# Side-chain recognition between a nanobody and ubiquitin carboxyl-terminal hydrolase 14

The target was a segment of ubiquitin carboxyl-terminal hydrolase 14 from Rhabditomorpha, and the binder was a 121-residue nanobody.

Target sequence: MPVVNVKWGKEKYVVEVETSVPPEVFKTQLFTLTQVLPERQKVMVMGRILGDDSWEGITIKENMTIMMMGS

Starting nanobody: EVQLVESGGGLVQPGGSLRLSCAASGRTSGILLVGWFRQAPGKGRELVASIITVDDDTYYPDSVEGRFTISRDNAKRMVYLQMNSLRAEDTAVYYCAALLWEDTGSEYGYWGQGTQVTVSS

A model of the two together, with the target as the first chain:
């Protein structure tokens, strides 16, 4: 499982990402860390907004930075 | 509604530079993400740069990293793409696109008409 850096405003979280399950699981991890409900999250990867159902077109790499917005 | 208008395309020699401009109008305060895409004949659209309006963080694919720079001037409601060290494979129609905070899903919802960039000796 790659480990990524999630940036949310001034906050930074180090998170393991399980890509064998849908991205909504990752958003639920972010919910536990940030208290932002998954449906209020905008998660940016590779210049794109991450959907809930599929990692298609997205490659998660070790130490990648991922931006999260929402509140 | 947001309208986007690109300009600055043209014919340039390999190794040359161009600066594309994207003028935004309408309800621009809701724009979360602005991207530049390109589409060569017979190919799909390819993201070549994006900028997040919250903190101006940027993304570039490997194919243009170090050669292209996206920037914006919020006061003028402009987004720019500086393209340096241009190559024949950069020939394409370039589009500015915006994703608003209110957009559902993961797709850019607003697109400009495109501006042609041709890199030829």
């Amino acid at each position: 499982m790659p480990v990524v850096n999630v940036k949310w405003g001034k906050e930074k979280y180090v998170v393991e990402v399980e890509t064998s399950v849908p991205p909504e699981v990752f958003k639920t991890q972010l919910f536990t860390l940030t208290q932002v409900l998954p449906e209020r999250q905008k998660v940016m990867v590779m210049g794109r907004i991450l959907g809930d159902d599929s990692w298609e077109g997205i490659t998660i790499k070790e130490n990648m930075t991922i931006m999260m917005m929402g509140s | 509604e947001v309208q986007l208008v690109e300009s600055g395309g043209g014919l340039v020699q390999p190794g040359g530079s161009l600066r594309l401009s994207c003028a935004a109008s309408g309800r621009t305060s809701g724009i979360l993400l602005v991207g530049w895409f390109r589409q060569a004949p017979g190919k799909g659209r390819e993201l070549v740069a994006s900028i997040i309006t919250v903190d101006d963080d940027t993304y570039y694919p490997d194919s243009v990293e170090g050669r292209f720079t996206i920037s914006r001037d919020n006061a003028k409601r402009m987004v720019y793409l500086q393209m340096n060290s241009l190559r024949a494979e950069d020939t394409a129609v370039y589009y500015c696109a915006a994703l608003l905070w209110e957009d559902t899903g993961s797709e850019y919802g607003y697109w400009g008409q495109g501006t042609q960039v041709t890199v030829s000796s």

The target's site comprised Lys7, Lys42, Met44, Met67 and Met69 on strands, and a loop running through Met46, Gly47, Arg48, Ile49, Leu50 and Gly51. Numbering runs sequentially along each chain and follows no antibody scheme. Nothing was measured: all structures and effects on binding were computed.

At the start, the binder's Leu32, Leu33, Ile52 and Trp101 covered target Met44 and Met69, while its Leu47, Tyr59, Leu99, Ser106 and Tyr108 met the loop. Its Asp55 and Asp103 engaged the two lysines. Each trial applied swaps chosen by a script to the best design so far, called the reference.

Trial 1. Mutant: p.Ser50Asp; predicted classification: affinity-reducing. The binder's Ser50, in CDR2, had only grazed target Gly47, and with aspartate no reliable binding mode emerged. A carboxylate there may have shed water without gaining a compensating partner.

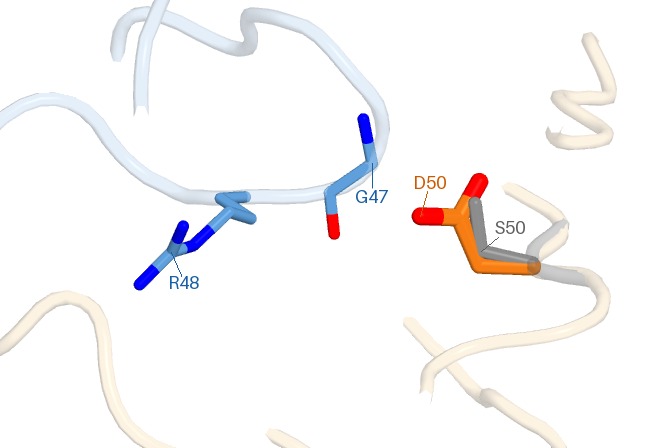
p.Ser50Asp overlaid on the earlier pose near target Gly47 and Arg48, with the old side chain gray, the new one orange and target residues blue. Here and below, any dashes link polar atoms that lie close in one sampled model; the description keeps to bonds found in a majority of the models.

Trial 2. When the binder underwent p.Leu32Val, its complex was predicted to form more readily. This CDR1 position kept its contact with target Met69, and binder Trp101 gained a backbone hydrogen bond to target Lys42. Binder Leu33 and Tyr59 lost contact with target Met44 and Gly47, respectively. The shorter side chain perhaps let the loops settle differently. This variant became the reference.

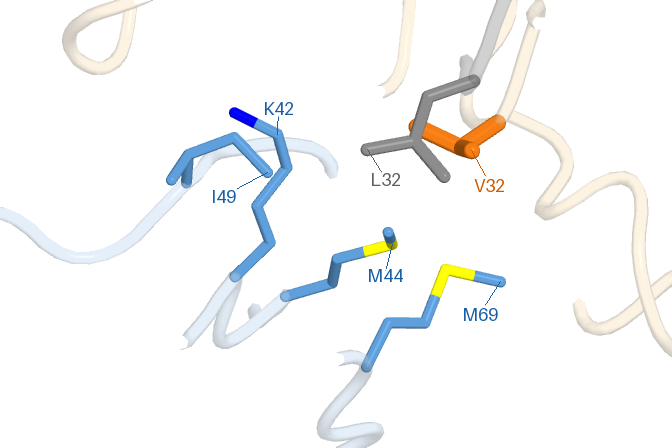
p.Leu32Val beside target Lys42, Met44, Ile49 and Met69.

Trial 3. Once p.Ser106Trp was introduced, the modelled interaction weakened sharply. Serine in CDR3 had rested on target Ile49, whereas the variant could not be placed with confidence. The indole was probably too bulky to lie against the loop.

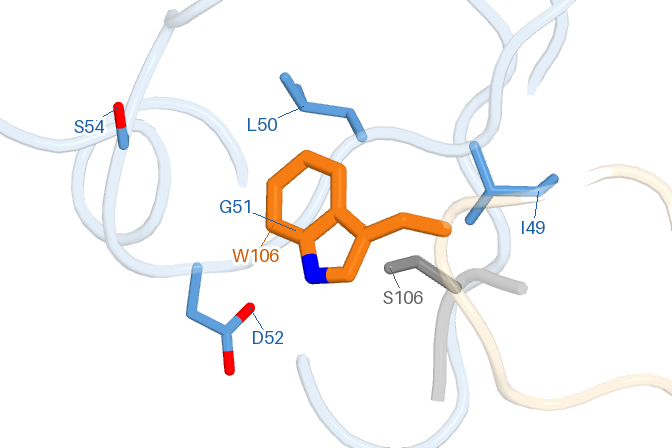
p.Ser106Trp beside target Ile49, Leu50 and Gly51.

Trial 4. p.Asp55Met in the binder: likely a far poorer binder than the reference. Aspartate in CDR2 had formed a salt bridge with target Lys7, which neutral methionine could not reproduce. No dependable complex was found, suggesting that the charge pair helped anchor the nanobody.

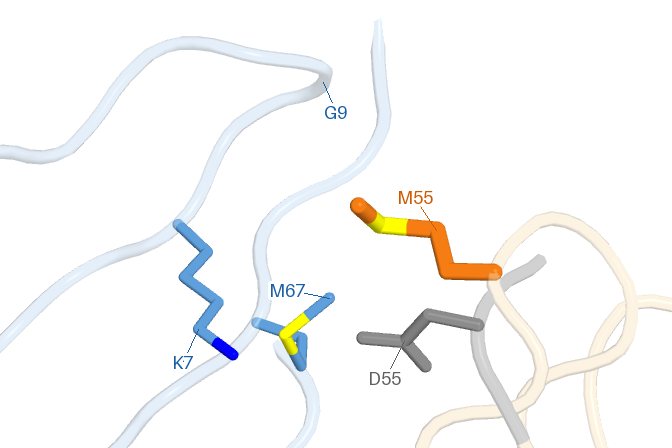
p.Asp55Met beside target Lys7, Gly9 and Met67.

Trial 5. Mutant: p.Ile52Phe; predicted classification: strongly affinity-reducing. In the reference, this CDR2 isoleucine lay against target Met44 and Met67. Phenylalanine touched both and also reached Met69, so the contacts alone did not explain the loss. A rigid ring may have fitted the methionine surface less well than a branched chain.

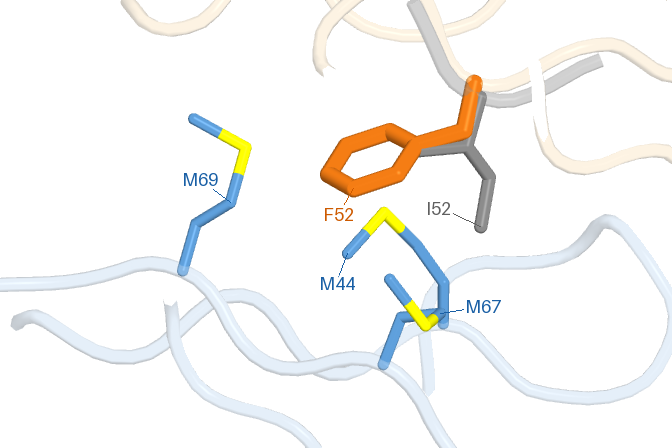
p.Ile52Phe among target Met44, Met67 and Met69.

Trial 6. With p.Leu99Ile, the complex was expected to form more readily. Both isomers at this CDR3 position leaned on target Ile49, and no new contact accounted for the gain. Branching nearer the backbone may have refined the fit or steadied the loop. The swap joined Val32 in the reference.

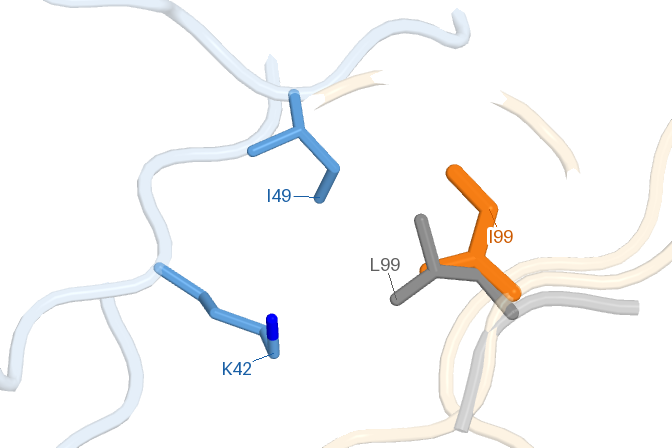
p.Leu99Ile beside target Lys42 and Ile49.

Trial 7. Once p.Trp101Ile + p.Ser106Ile was introduced, the computed interaction strengthened. In CDR3, position 101 exchanged its backbone hydrogen bond to target Lys42 for packing against Lys42 and Met69, while position 106 stayed on target Ile49. Aliphatic side chains plausibly suited these partners, including the lysine's hydrocarbon stem, but neither swap could be credited alone. Both were carried forward.

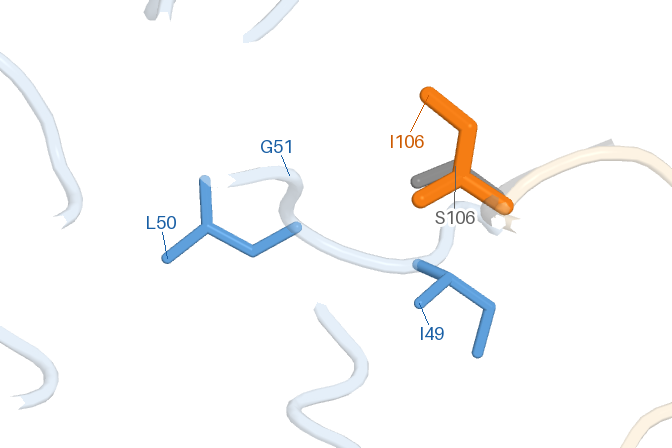
p.Ser106Ile beside target Ile49, Leu50 and Gly51.

Trial 8. p.Ile52Phe in the updated binder: likely a much poorer binder than the reference. Isoleucine had still bridged target Met44 and Met67, and this time the aromatic variant had no convincing placement. The CDR3 changes apparently had not made the ring acceptable.

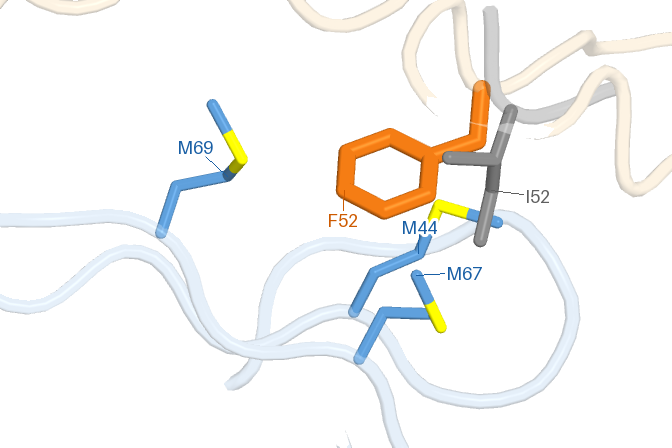
p.Ile52Phe with target Met44, Met67 and Met69.

Trial 9. Mutant: p.Ser50His; predicted classification: strongly affinity-reducing. Serine had made glancing contact with target Met46 and Gly47, and histidine left the binding mode uncertain. That light contact probably did not signal enough room for an imidazole.

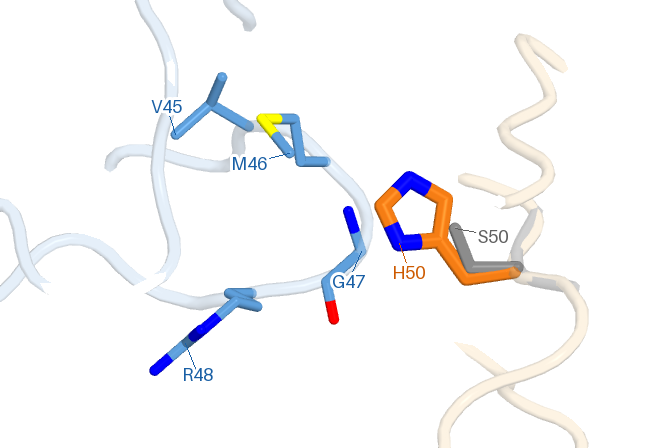
p.Ser50His overlaid on the earlier pose near target Val45, Met46, Gly47 and Arg48.

Trial 10. After p.Tyr108Gln, the complex was predicted to form far less readily. The CDR3 tyrosine had hydrogen-bonded to the backbone of target Gly47, and the variant adopted no trustworthy orientation. Glutamine can also donate a hydrogen bond, but presumably lacked the necessary reach and rigidity.

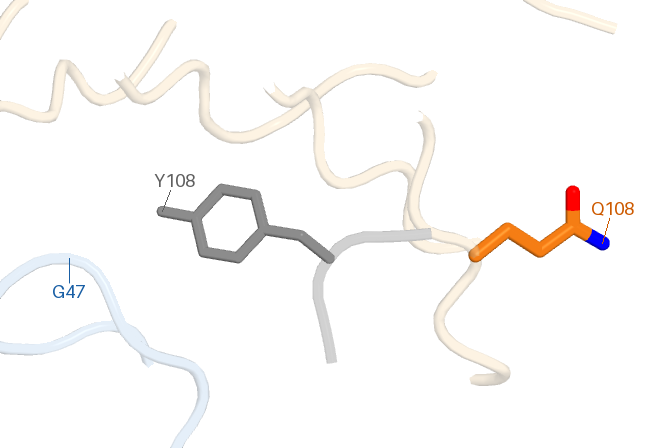
p.Tyr108Gln overlaid on the earlier pose near target Gly47.

Trial 11. Once p.Leu33Ala was introduced, the modelled interaction weakened greatly. Leucine in CDR1 had covered target Met44 and Gly47, whereas alanine merely brushed Met44. Binder Ile99 picked up contact with that methionine, and binder Ile101 lost target Met69. The truncation probably left a hollow that its neighbours could not adequately fill.

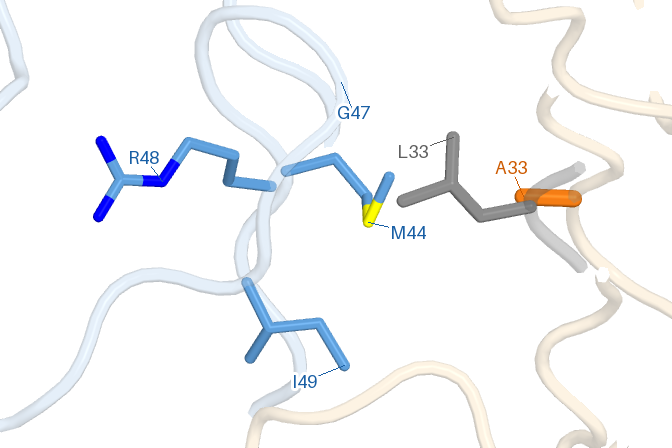
p.Leu33Ala beside target Met44, Gly47, Arg48 and Ile49.

Trial 12. p.Ile106Ser + p.Glu107Asp in the binder: likely a poorer binder than the reference. The restored serine still met target Ile49, and neither acid at CDR3 position 107 touched the target consistently. Lost nonpolar surface at 106 was a plausible cause, although an effect of Asp107 on loop shape could not be excluded.

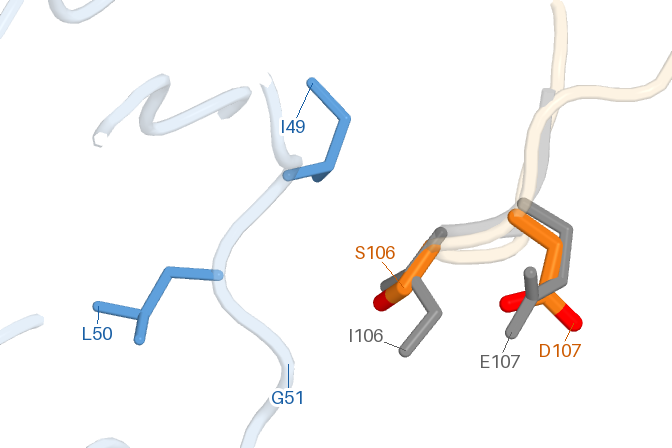
p.Ile106Ser + p.Glu107Asp with target Ile49, Leu50 and Gly51.

Trial 13. Mutant: p.Ile52Thr; predicted classification: affinity-reducing. Threonine retained target Met44 but gave up Met67, which binder Asp55 now contacted. The penalty was milder than with phenylalanine, perhaps because threonine preserved the branched shape while offering less hydrocarbon to the methionines.

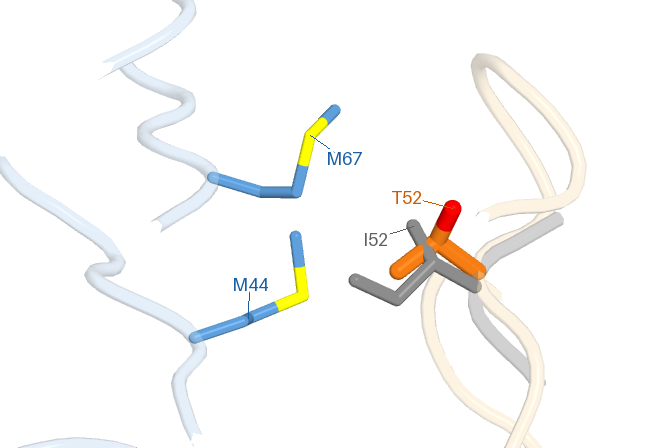
p.Ile52Thr beside target Met44 and Met67.

Trial 14. When the binder underwent p.Ser50Leu, its complex was expected to form much less readily. Serine's faint contact with target Met46 and Gly47 gave way to an ill-defined complex. Acidic, aromatic and aliphatic replacements had now all fared worse, pointing to size as the shared problem.

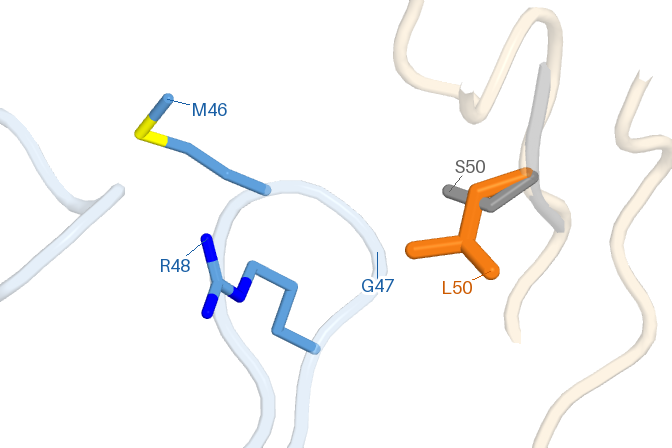
p.Ser50Leu overlaid on the earlier pose near target Met46, Gly47 and Arg48.

Trial 15. Once p.Tyr108Phe was introduced, the computed interaction weakened severely. Without the hydroxyl, the hydrogen bond to the target's Gly47 backbone disappeared and the ring only skimmed that residue. Binder Leu33 also lost contact with it. Because only an oxygen had been removed, this was the clearest evidence that the hydrogen bond mattered.

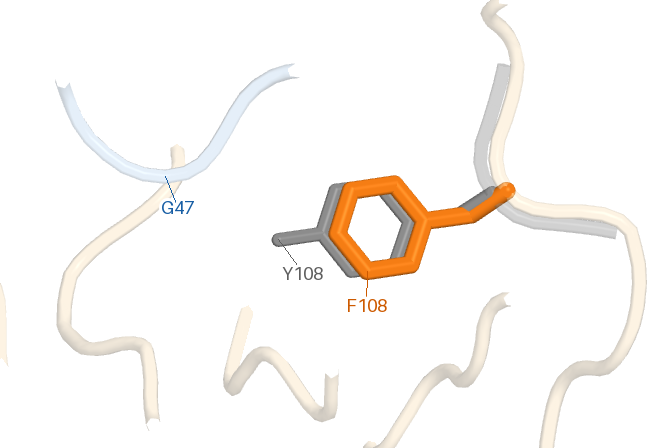
p.Tyr108Phe beside target Gly47.

Trial 16. p.Ile106Trp in the binder: likely a far poorer binder than the reference. Isoleucine had nestled against target Ile49, and tryptophan again yielded no credible arrangement. Together with trial 3, this suggested a limit on bulk at this position.

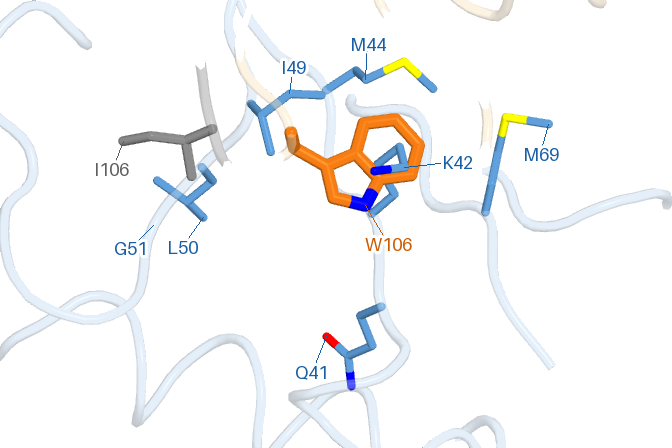
p.Ile106Trp overlaid on the earlier pose near target residues including Lys42, Ile49, Leu50 and Gly51.

Trial 17. Mutant: p.Ile106Asp + p.Tyr108His; predicted classification: strongly affinity-reducing. The old residues had supplied packing against target Ile49 and the hydrogen bond to Gly47, and the variant could not be positioned reliably. Charge beside a nonpolar partner, histidine's shorter reach, or both could have been responsible.

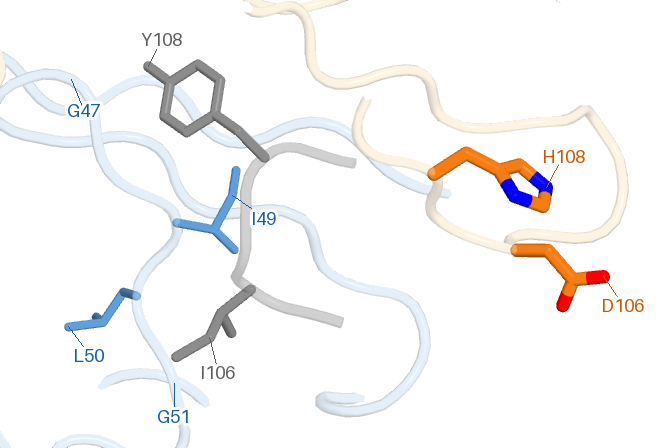
p.Ile106Asp + p.Tyr108His overlaid on the earlier pose near target Gly47, Ile49, Leu50 and Gly51.

Trial 18. With p.Ile99Val, the complex was predicted to form about as readily as before. Valine maintained contact with target Ile49 and added Lys42. Branching next to the backbone, common to both residues, may have mattered more than length. The reference kept Ile99.

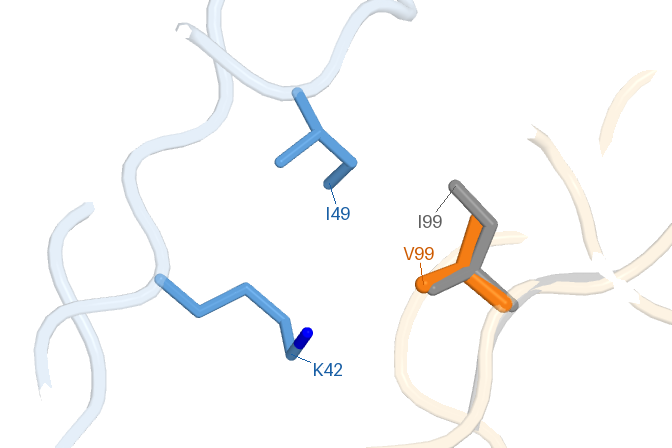
p.Ile99Val beside target Lys42 and Ile49.

Trial 19. Once p.Ile52Trp was introduced, the modelled interaction weakened drastically. Isoleucine had sat on target Met44 and Met67, but no well-supported complex emerged with tryptophan. As with phenylalanine, the aromatic group probably crowded the methionines.

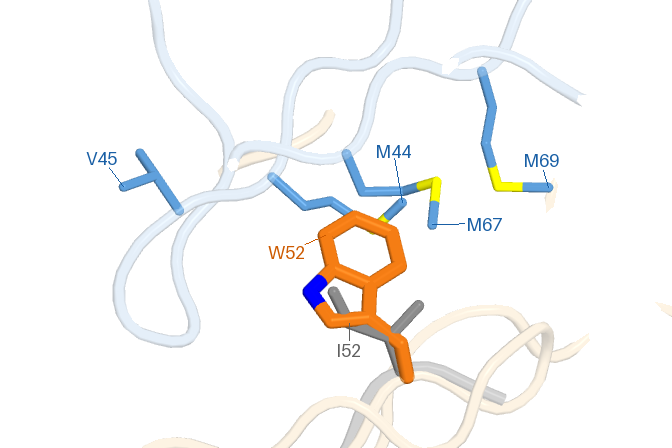
p.Ile52Trp overlaid on the earlier pose near target Met44, Val45, Met67 and Met69.

The best design carried p.Leu32Val + p.Leu99Ile + p.Trp101Ile + p.Ser106Ile. It was predicted to bind far better than the starting nanobody, and its interface was modelled with confidence.

Final sequence: EVQLVESGGGLVQPGGSLRLSCAASGRTSGIVLVGWFRQAPGKGRELVASIITVDDDTYYPDSVEGRFTISRDNAKRMVYLQMNSLRAEDTAVYYCAAILIEDTGIEYGYWGQGTQVTVSS

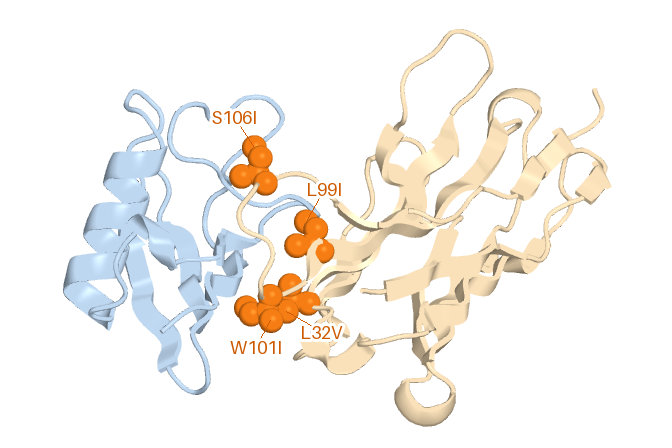
The whole final complex, with the target pale blue, the binder pale orange and side chains that differ from the start as orange spheres.

Against this target, the predictions favored branched aliphatic side chains over the methionine surface and the adjoining loop. The binder's Val32 and Ile101 covered target Met69, its Leu33 and Ile52 covered Met44, its Ile52 and Val54 met Met67, and its Ile99 and Ile106 met Ile49. Valine served about equally well at 99. Binder Leu47 and Tyr59, never varied, lay against target Gly47 and Met46, respectively.

The predictions also favored keeping two polar anchors on the binder: Asp55, paired with target Lys7, and Tyr108, with its hydroxyl on the target's Gly47 backbone. A backbone hydrogen bond from binder Asp103 to target Lys42 went untested. The changes to avoid in the binder were larger residues at Ser50, aromatic rings or threonine at 52, tryptophan at 106, truncation of Leu33 and removal of either anchor.